# Designing a minibinder for a Sphingomonas nuclear transport factor 2 family protein

Target sequence: MSDAPTTADRLLYAYEQWHETKGQSAHLFLELLADDVRLRSVLNPPELHPLADARIGIERARDYLTSLTIAMELIDHPTHQLIVDGDTIVWVGSCRWRDRKTGREIATPKVDIWHFKGGKCVSLMEMYDTLGFARLNGLV

Starting 70-residue binder: ELVRASFDLEEVIRSGGIVRVELAGAEAEVLAERDEDGRPTVRVLETDDPSVRFAAYNNGGRLVVLALER

This is the structural model for those sequences.
């Protein structure tokens, strides 16, 4: 017996496909984003990394995901937990990436906080270990 | 398209922790159990058609199983 998928169902599936396809399913995330979505991360201040700037709009989000997968190879991105509280969905897991240029890997626990409005994500905050990323990009 | 089924998570754990789910023309075996902290965990153990992708999670006491319909 099956029912129509909820927003949480679609989000979990997007993460599972991201992991299974090794980063070849970005369209599943993009389908969940509002046109004026705000993407942010804990990688701040801006001078340390271009990703530190908030990305406003779905085209900026697409550019981010494209740039990420061009520069980095996704090794795994397992889901540990999905916490659903109304329009707020928190993904808890981890990720491991390999820099395609250098072959160096980074691994980190990760928490992504999604806020939905009308079935589309209007803001996403990514939380992860910034030291590994700063070192990978030669910032420290 | 994504299809789903759901179950009472506590009932599944109480009944031995395994449920077999047919979605998108394939069958998956899904495990629900408590970890060392007493928290329920869920995962897909095996499927009879690897071309059909399954995922499972706990939504507030509901064991939700998803498949991409081919």
């Amino acid at each position: 017996m099956s029912d129509a998928p909820t927003t949480a169902d679609r989000l979990l599936y997007a993460y599972e496909q991201w992991h299974e396809t090794k980063g070849q399913s970005a369209h599943l995330f993009l389908e969940l984003l509002a046109d004026d979505v705000r993407l942010r991360s804990v990688l701040n201040p801006p001078e340390l990394h271009p990703l530190a700037d908030a990305r406003i709009g779905i085209e900026r989000a697409r550019d981010y995901l494209t740039s990420l997968t061009i520069a980095m190879e996704l090794i795994d991105h397992p889901t540990h937990q999905l916490i659903v509280d109304g329009d707020t969905i928190v993904w808890v897991g981890s990720c491991r990436w390999r820099d395609r240029k250098t072959g160096r890997e980074i691994a980190t626990p990760k928490v992504d906080i999604w806020h939905f409005k009308g079935g589309k994500c209007v803001s996403l905050m990514e939380m992860y270990d910034t030291l590994g990323f700063a070192r990978l990009n030669g910032l420290v | 398209e994504l299809v789903r089924a759901s179950f009472d998570l506590e009932e599944v754990i109480r009944s031995g922790g395994i449920v077999r789910v047919e979605l998108a023309g394939a069958e998956a075996e899904v495990l629900a159990e408590r970890d060392e902290d007493g928290r329920p965990t869920v995962r897909v153990l095996e499927t009879d058609d690897p071309s059909v992708r399954f995922a499972a999670y706990n939504n507030g006491g509901r064991l939700v199983v998803l498949a991409l319909e081919r």

All structures and binding outcomes here are computed predictions, not measurements.

## A55M, N58L, L66Y

Is the A55M, N58L, L66Y variant a weaker or stronger partner for the target?

Prediction: Weaker, it appears, so the starting design remains the current lead. Its A55 rests against target E16, L66 lies against target D9, and N58 grazes target L82. The variant has no reliable modelled pose. Methionine and tyrosine may crowd the target helix, though their effects cannot be separated.

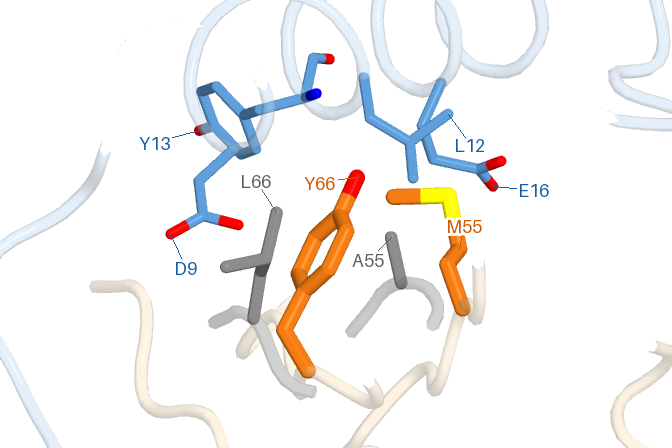
A55M and L66Y near target D9, L12, Y13 and E16, with old side chains gray, new ones orange and target residues blue. In every panel, a dashed line is a polar contact in that particular model; a bond that most other predictions lack is treated as absent in the text.

## A56T

With A56T, would the binder hold the target more firmly?

Prediction: Yes, far more firmly, and this variant becomes the current lead. Alanine and threonine alike only brush target L12, but new packing appears nearby: binder Y57 with target V84, binder L66 with target L12, and binder L68 with target E16. Threonine favors β-strands, so it may help indirectly by steadying the binding strand.

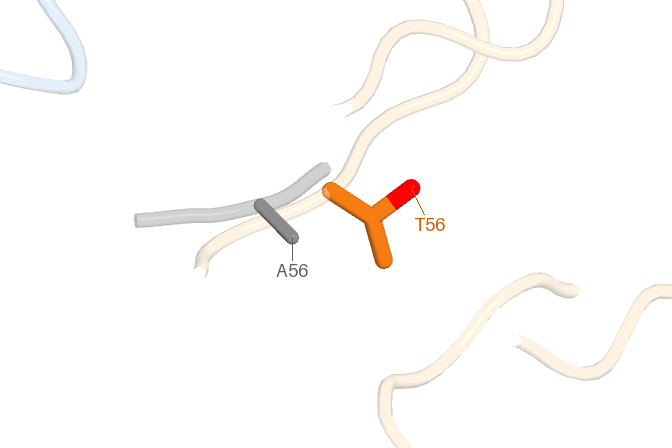
A56T, with no target residue close enough to draw.

## L2N, Y57V, L66K, E69V

Which way does affinity move with L2N, Y57V, L66K and E69V?

Prediction: Sharply downward, and none is kept. In the current lead, Y57 packs against target A8, L12, L82 and V84 and hydrogen-bonds to target D9. Valine lacks both its reach and its hydroxyl. Polar replacements for binder L2 and L66 probably sacrifice more packing, while binder E69 is peripheral. No credible complex emerges.

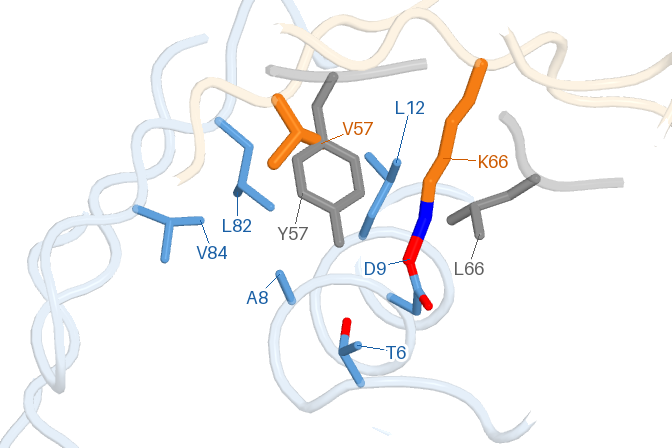
Y57V and L66K beside target T6, A8, D9, L12, L82 and V84.

## R53H, G60P, L68W

Do R53H, G60P and L68W make the binder stick better?

Prediction: Yes, much better, and all three enter the current lead. Binder W68 keeps leucine's packing against target Y13 and E16 and adds a hydrogen bond to target Q17. Binder H53 gives up arginine's salt bridge to target E20 but hydrogen-bonds to E16, while binder R70 now pairs with E20. Binder P60 skims target V84 and may stiffen its loop.

These shared gains seem to outweigh the loss of binder R4's salt bridge to target D3 and binder Y57's bond to the target D9 backbone.

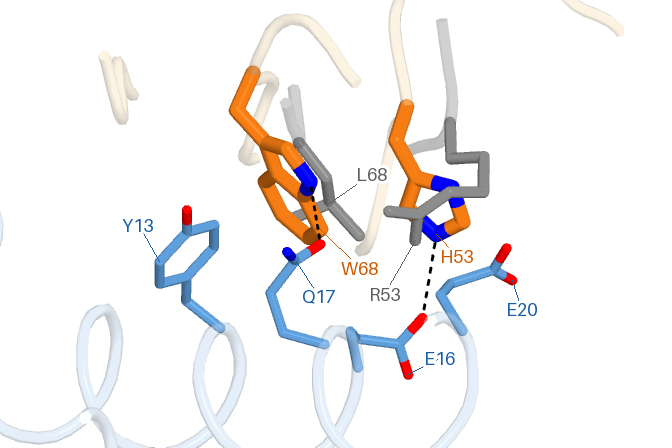
L68W and R53H beside target Y13, E16, Q17 and E20.

## E46D, H53R, T56P, W68R

Do E46D, H53R, T56P and W68R give better affinity than the current lead has?

Prediction: No, far poorer, and the variant is dropped without a dependable pose. Proline lacks a backbone NH and may disrupt the strand at binder position 56, while R68 removes the aromatic ring lying against target Y13 and E16. Arginine at 53 served in earlier leads, and binder E46 has no steady target contact, making those substitutions less likely causes.

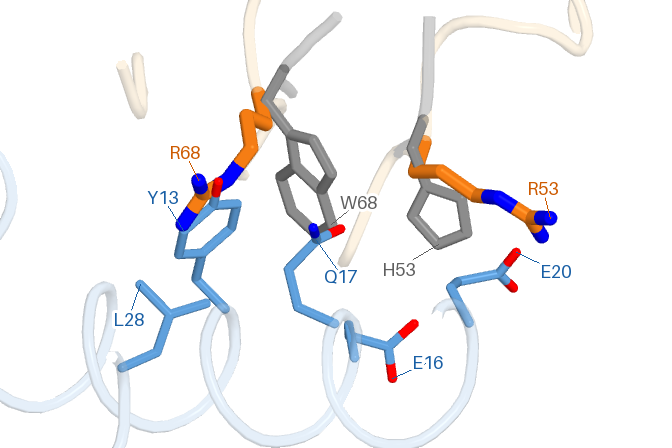
W68R and H53R, overlaid on the earlier design's pose, near target Y13, E16, Q17, E20 and L28.

## Y57D, V64R, W68H, R70S

Is the Y57D, V64R, W68H, R70S variant a weaker or stronger partner?

Prediction: Much weaker, it appears, so the current lead stands. Aspartate at binder position 57 would put negative charge beside target D9 and a hydrophobic patch. Binder H68 offers a smaller ring to target Y13, and S70 cannot form a salt bridge with target E20. The original V64 only grazes target D9. Without a trustworthy pose, these explanations remain inferences.

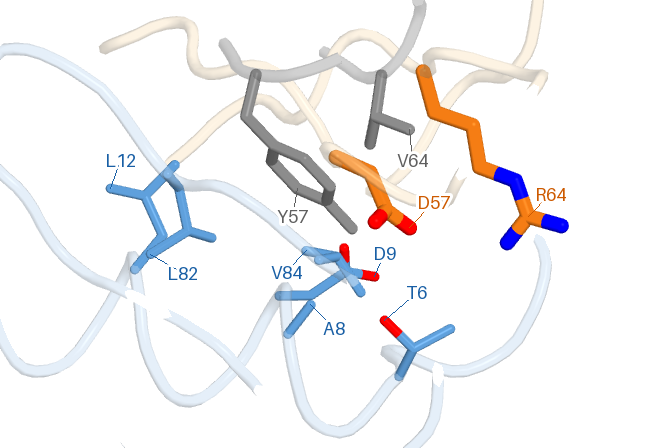
Y57D and V64R, overlaid on the earlier design's pose, near target T6, A8, D9, L12, L82 and V84.

## R4T, L66F, R70E

Would the binder grip more firmly with R4T, L66F and R70E?

Prediction: No, far less firmly, and they are discarded. In the current lead, R4 forms a salt bridge with target D9, and R70 with target E20. Threonine removes one positive charge and glutamate reverses the other, plausibly repelling this acidic helix. Binder F66 may also fit poorly against target D9 and L12. The model settles on no clear pose.

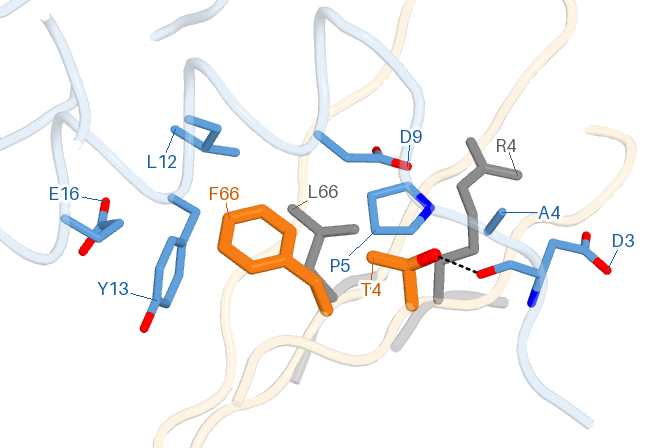
R4T and L66F near target D3, A4, P5, D9, L12, Y13 and E16.

## L2M, Y57V, L66M, W68N

Where does affinity go with L2M, Y57V, L66M and W68N?

Prediction: Steeply downward, leaving the current lead in place. The methionines preserve hydrophobic character, but both aromatic anchors disappear: binder Y57 from target L12, L82 and V84, and binder W68 from target Y13 and E16. Valine and asparagine are probably too small to cover those surfaces, and no convincing pose is found.

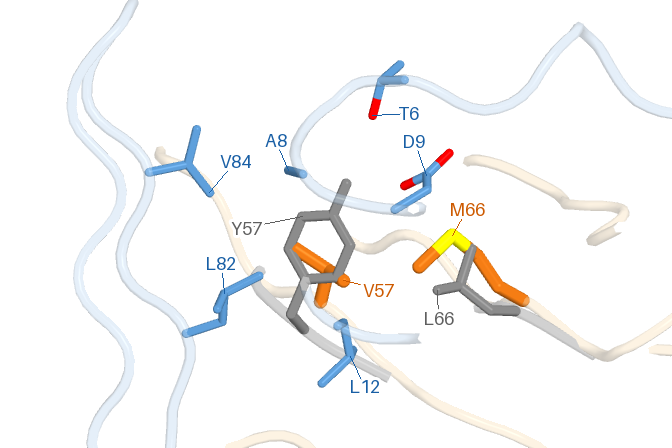
Y57V and L66M, overlaid on the earlier design's pose, near target T6, A8, D9, L12, L82 and V84.

## A5K

Does A5K help the binder stick to the target?

Prediction: No, binding stays roughly where it was, and A5K is not adopted. Neither alanine nor lysine at this strand position makes steady target contact. Positive charge apparently adds little without an acidic partner within reach.

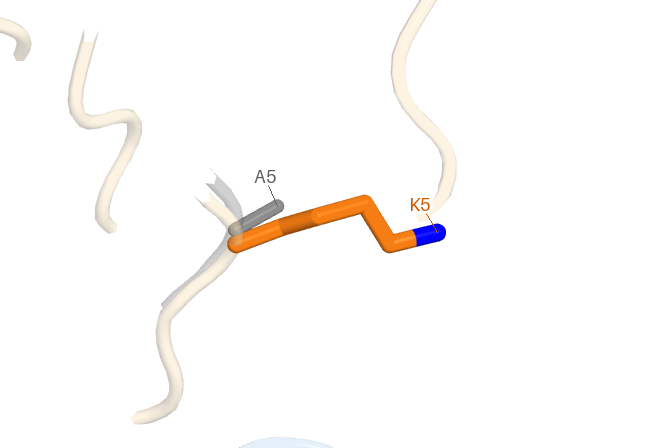
A5K, with no target residue near enough to show.

## L2Q, V64Y, L66F

Do L2Q, V64Y and L66F improve on the current lead's affinity?

Prediction: No, affinity is far poorer, and none carries forward. Binder L2 nestles against target P5, D9 and Y13, where polar glutamine may pack less well. Rings at binder positions 64 and 66 could also crowd target D9. The variant yields no reliable pose to distinguish these possibilities.

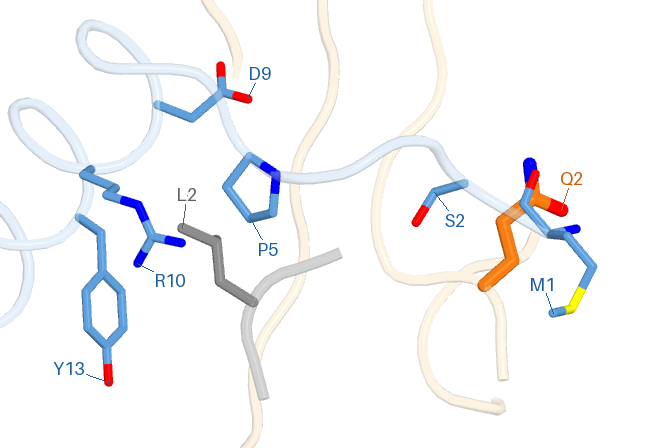
L2Q, overlaid on the earlier design's pose, near target M1, S2, P5, D9, R10 and Y13.

## H53F, A55T, Y57L, L66Q

Do H53F, A55T, Y57L and L66Q make a weaker or stronger partner?

Prediction: A much weaker one, it appears, so the current lead is retained. The side chains of binder F53 and L57 cannot make their predecessors' hydrogen bonds to target E16 and D9, respectively. Binder T55 and Q66 bring polar groups to positions that lie against target L12. Any of these could contribute, and the pose is uncertain.

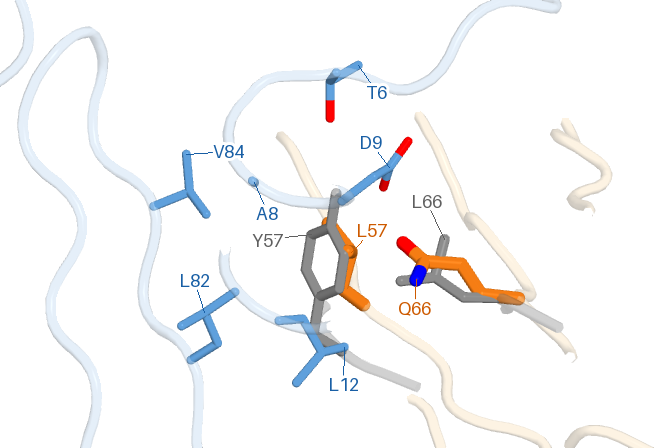
Y57L and L66Q beside target T6, A8, D9, L12, L82 and V84.

## D37L

With D37L, would the binder hold on more firmly?

Prediction: No, about as firmly as before, and the current lead is unchanged. This binder loop position has no steady target contact as either aspartate or leucine, which probably explains why so large a chemical change matters so little.

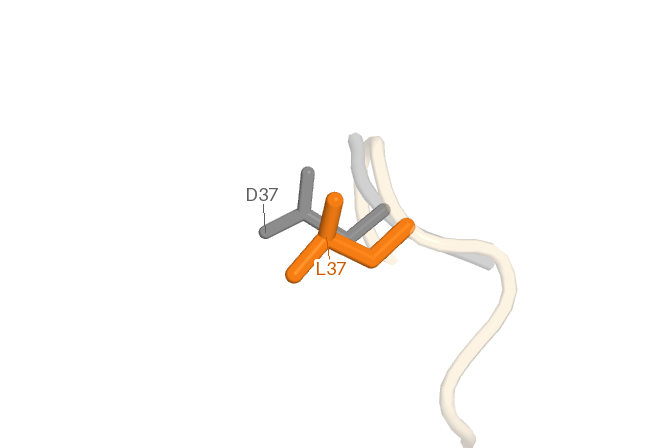
D37L, with no target residue within drawing distance.

## L2M

In which direction does L2M move affinity?

Prediction: Nowhere much, so the current lead keeps leucine. Binder M2 touches the same target residues, P5, D9 and Y13, although binder H53 loses its packing against target E20. The site seems to accept either hydrophobic side chain, suggesting that the other substitutions caused the drop in the earlier variant containing L2M.

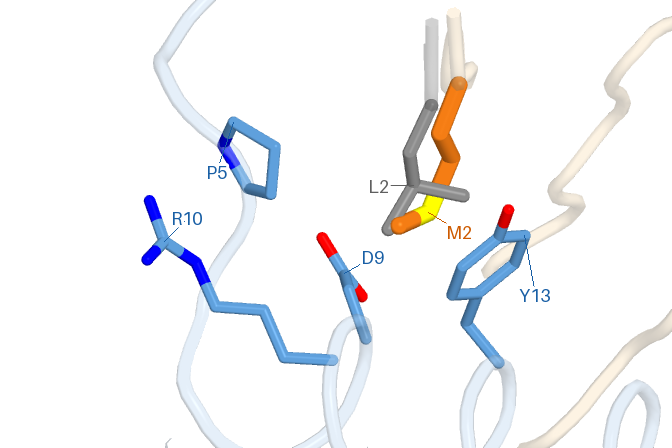
L2M beside target P5, D9, R10 and Y13.

## E22S, D37L, D48S, W68Y

Do E22S, D37L, D48S and W68Y make the binder stick better?

Prediction: Yes, binding improves, and all four join the current lead. Binder Y68 packs along target Y13, E16, Q17 and E20, hydrogen-bonding to E20 where tryptophan bonded to Q17. Binder Y57 regains its bond to the target D9 backbone, and binder P60 settles against target V84 as N59 eases away. Binder H53 no longer packs against target E20 but hydrogen-bonds to it.

Only W68Y lies at the interface, making it a plausible contributor. However, the other substitutions remove negative charge, which might help near an acidic surface, even though D37L alone changes little.

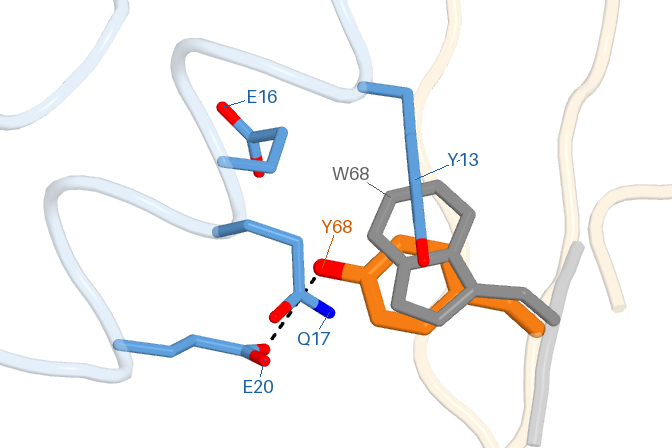
W68Y beside target Y13, E16, Q17 and E20.

## H53K, N58T, Y68R, E69P

Do H53K, N58T, Y68R and E69P give better affinity than the current lead has?

Prediction: No, far poorer, and the variant is set aside with no credible pose. Lysine and arginine might seem suited to target E16 and E20, but they replace binder rings that both pack and hydrogen-bond there. Binder N58 and E69 contribute little direct contact, though proline at 69 could distort the strand carrying position 68.

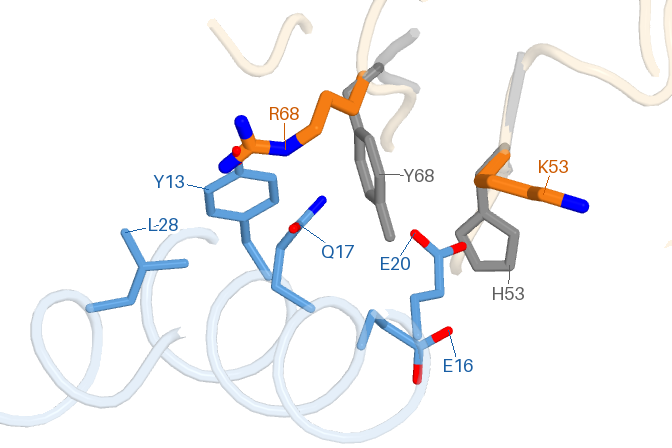
Y68R and H53K, overlaid on the earlier design's pose, near target Y13, E16, Q17, E20 and L28.

## H53M, A55H, Y57R, N59S

Is the H53M, A55H, Y57R, N59S variant a weaker or stronger partner?

Prediction: Much weaker, it appears, and it is not kept. Binder R57 forms a salt bridge with target D9 and a hydrogen bond to target T6, but loses tyrosine's packing against target L82 and V84. Binder M53 lacks histidine's bonds to target E16 and E20, H55 loses contact with target L12, and S59 still only skims target V84. Binder R70's salt bridge to target E20 also goes. The new polar contacts apparently cannot repay these losses.

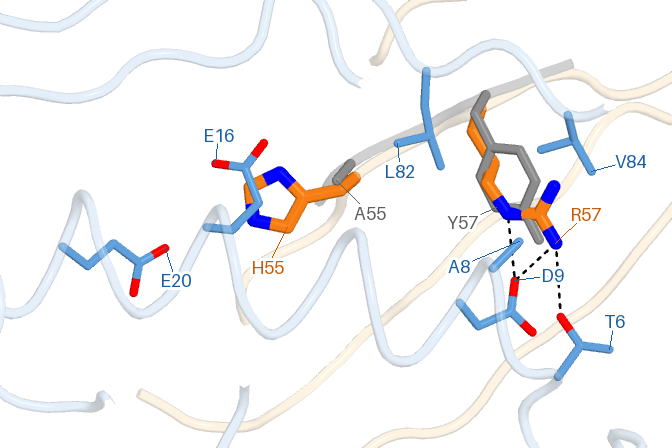
Y57R and A55H near target T6, A8, D9, E16, E20, L82 and V84.

## What this target wants from a binder

The best design carries E22S, D37L, D48S, R53H, A56T, G60P and L68Y. It is predicted to bind far better than the starting design, with a confidently modelled interface.

Final sequence: ELVRASFDLEEVIRSGGIVRVSLAGAEAEVLAERDELGRPTVRVLETSDPSVHFATYNNPGRLVVLAYER

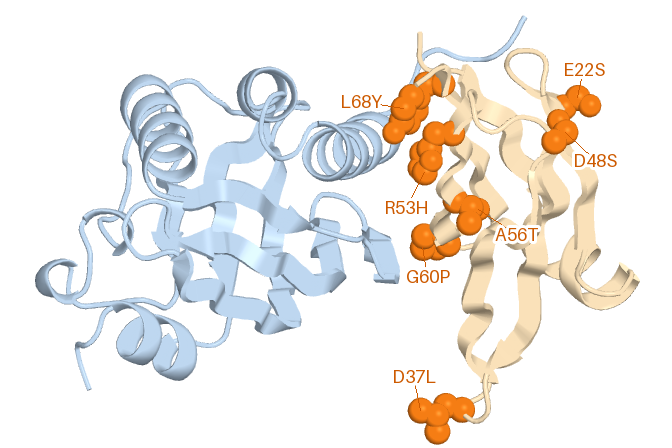
The final complex, with the target pale blue, the binder pale orange and side chains that differ from the start as orange spheres.

The predictions favor aromatic anchors that also hydrogen-bond. Binder Y57 covers target A8, L12, L82 and V84 while bonding to D9, and binder Y68 lies along target Y13, E16, Q17 and E20. Around them, the favored binder residues are leucine or methionine at 2, small alanine at 55, leucine at 66 and proline at 60. Binder R4 pairs with target D9, binder R70 with target E20, and binder H53 bonds to both E16 and E20. Threonine at binder position 56 gives the only predicted gain isolated to one substitution, apparently by supporting the interface indirectly.

The predictions disfavor variants that swap the anchors for small or charged residues, replace L66, remove the salt-bridging arginines or put proline in the binding strands. Those substitutions all come in groups, so their individual costs remain uncertain.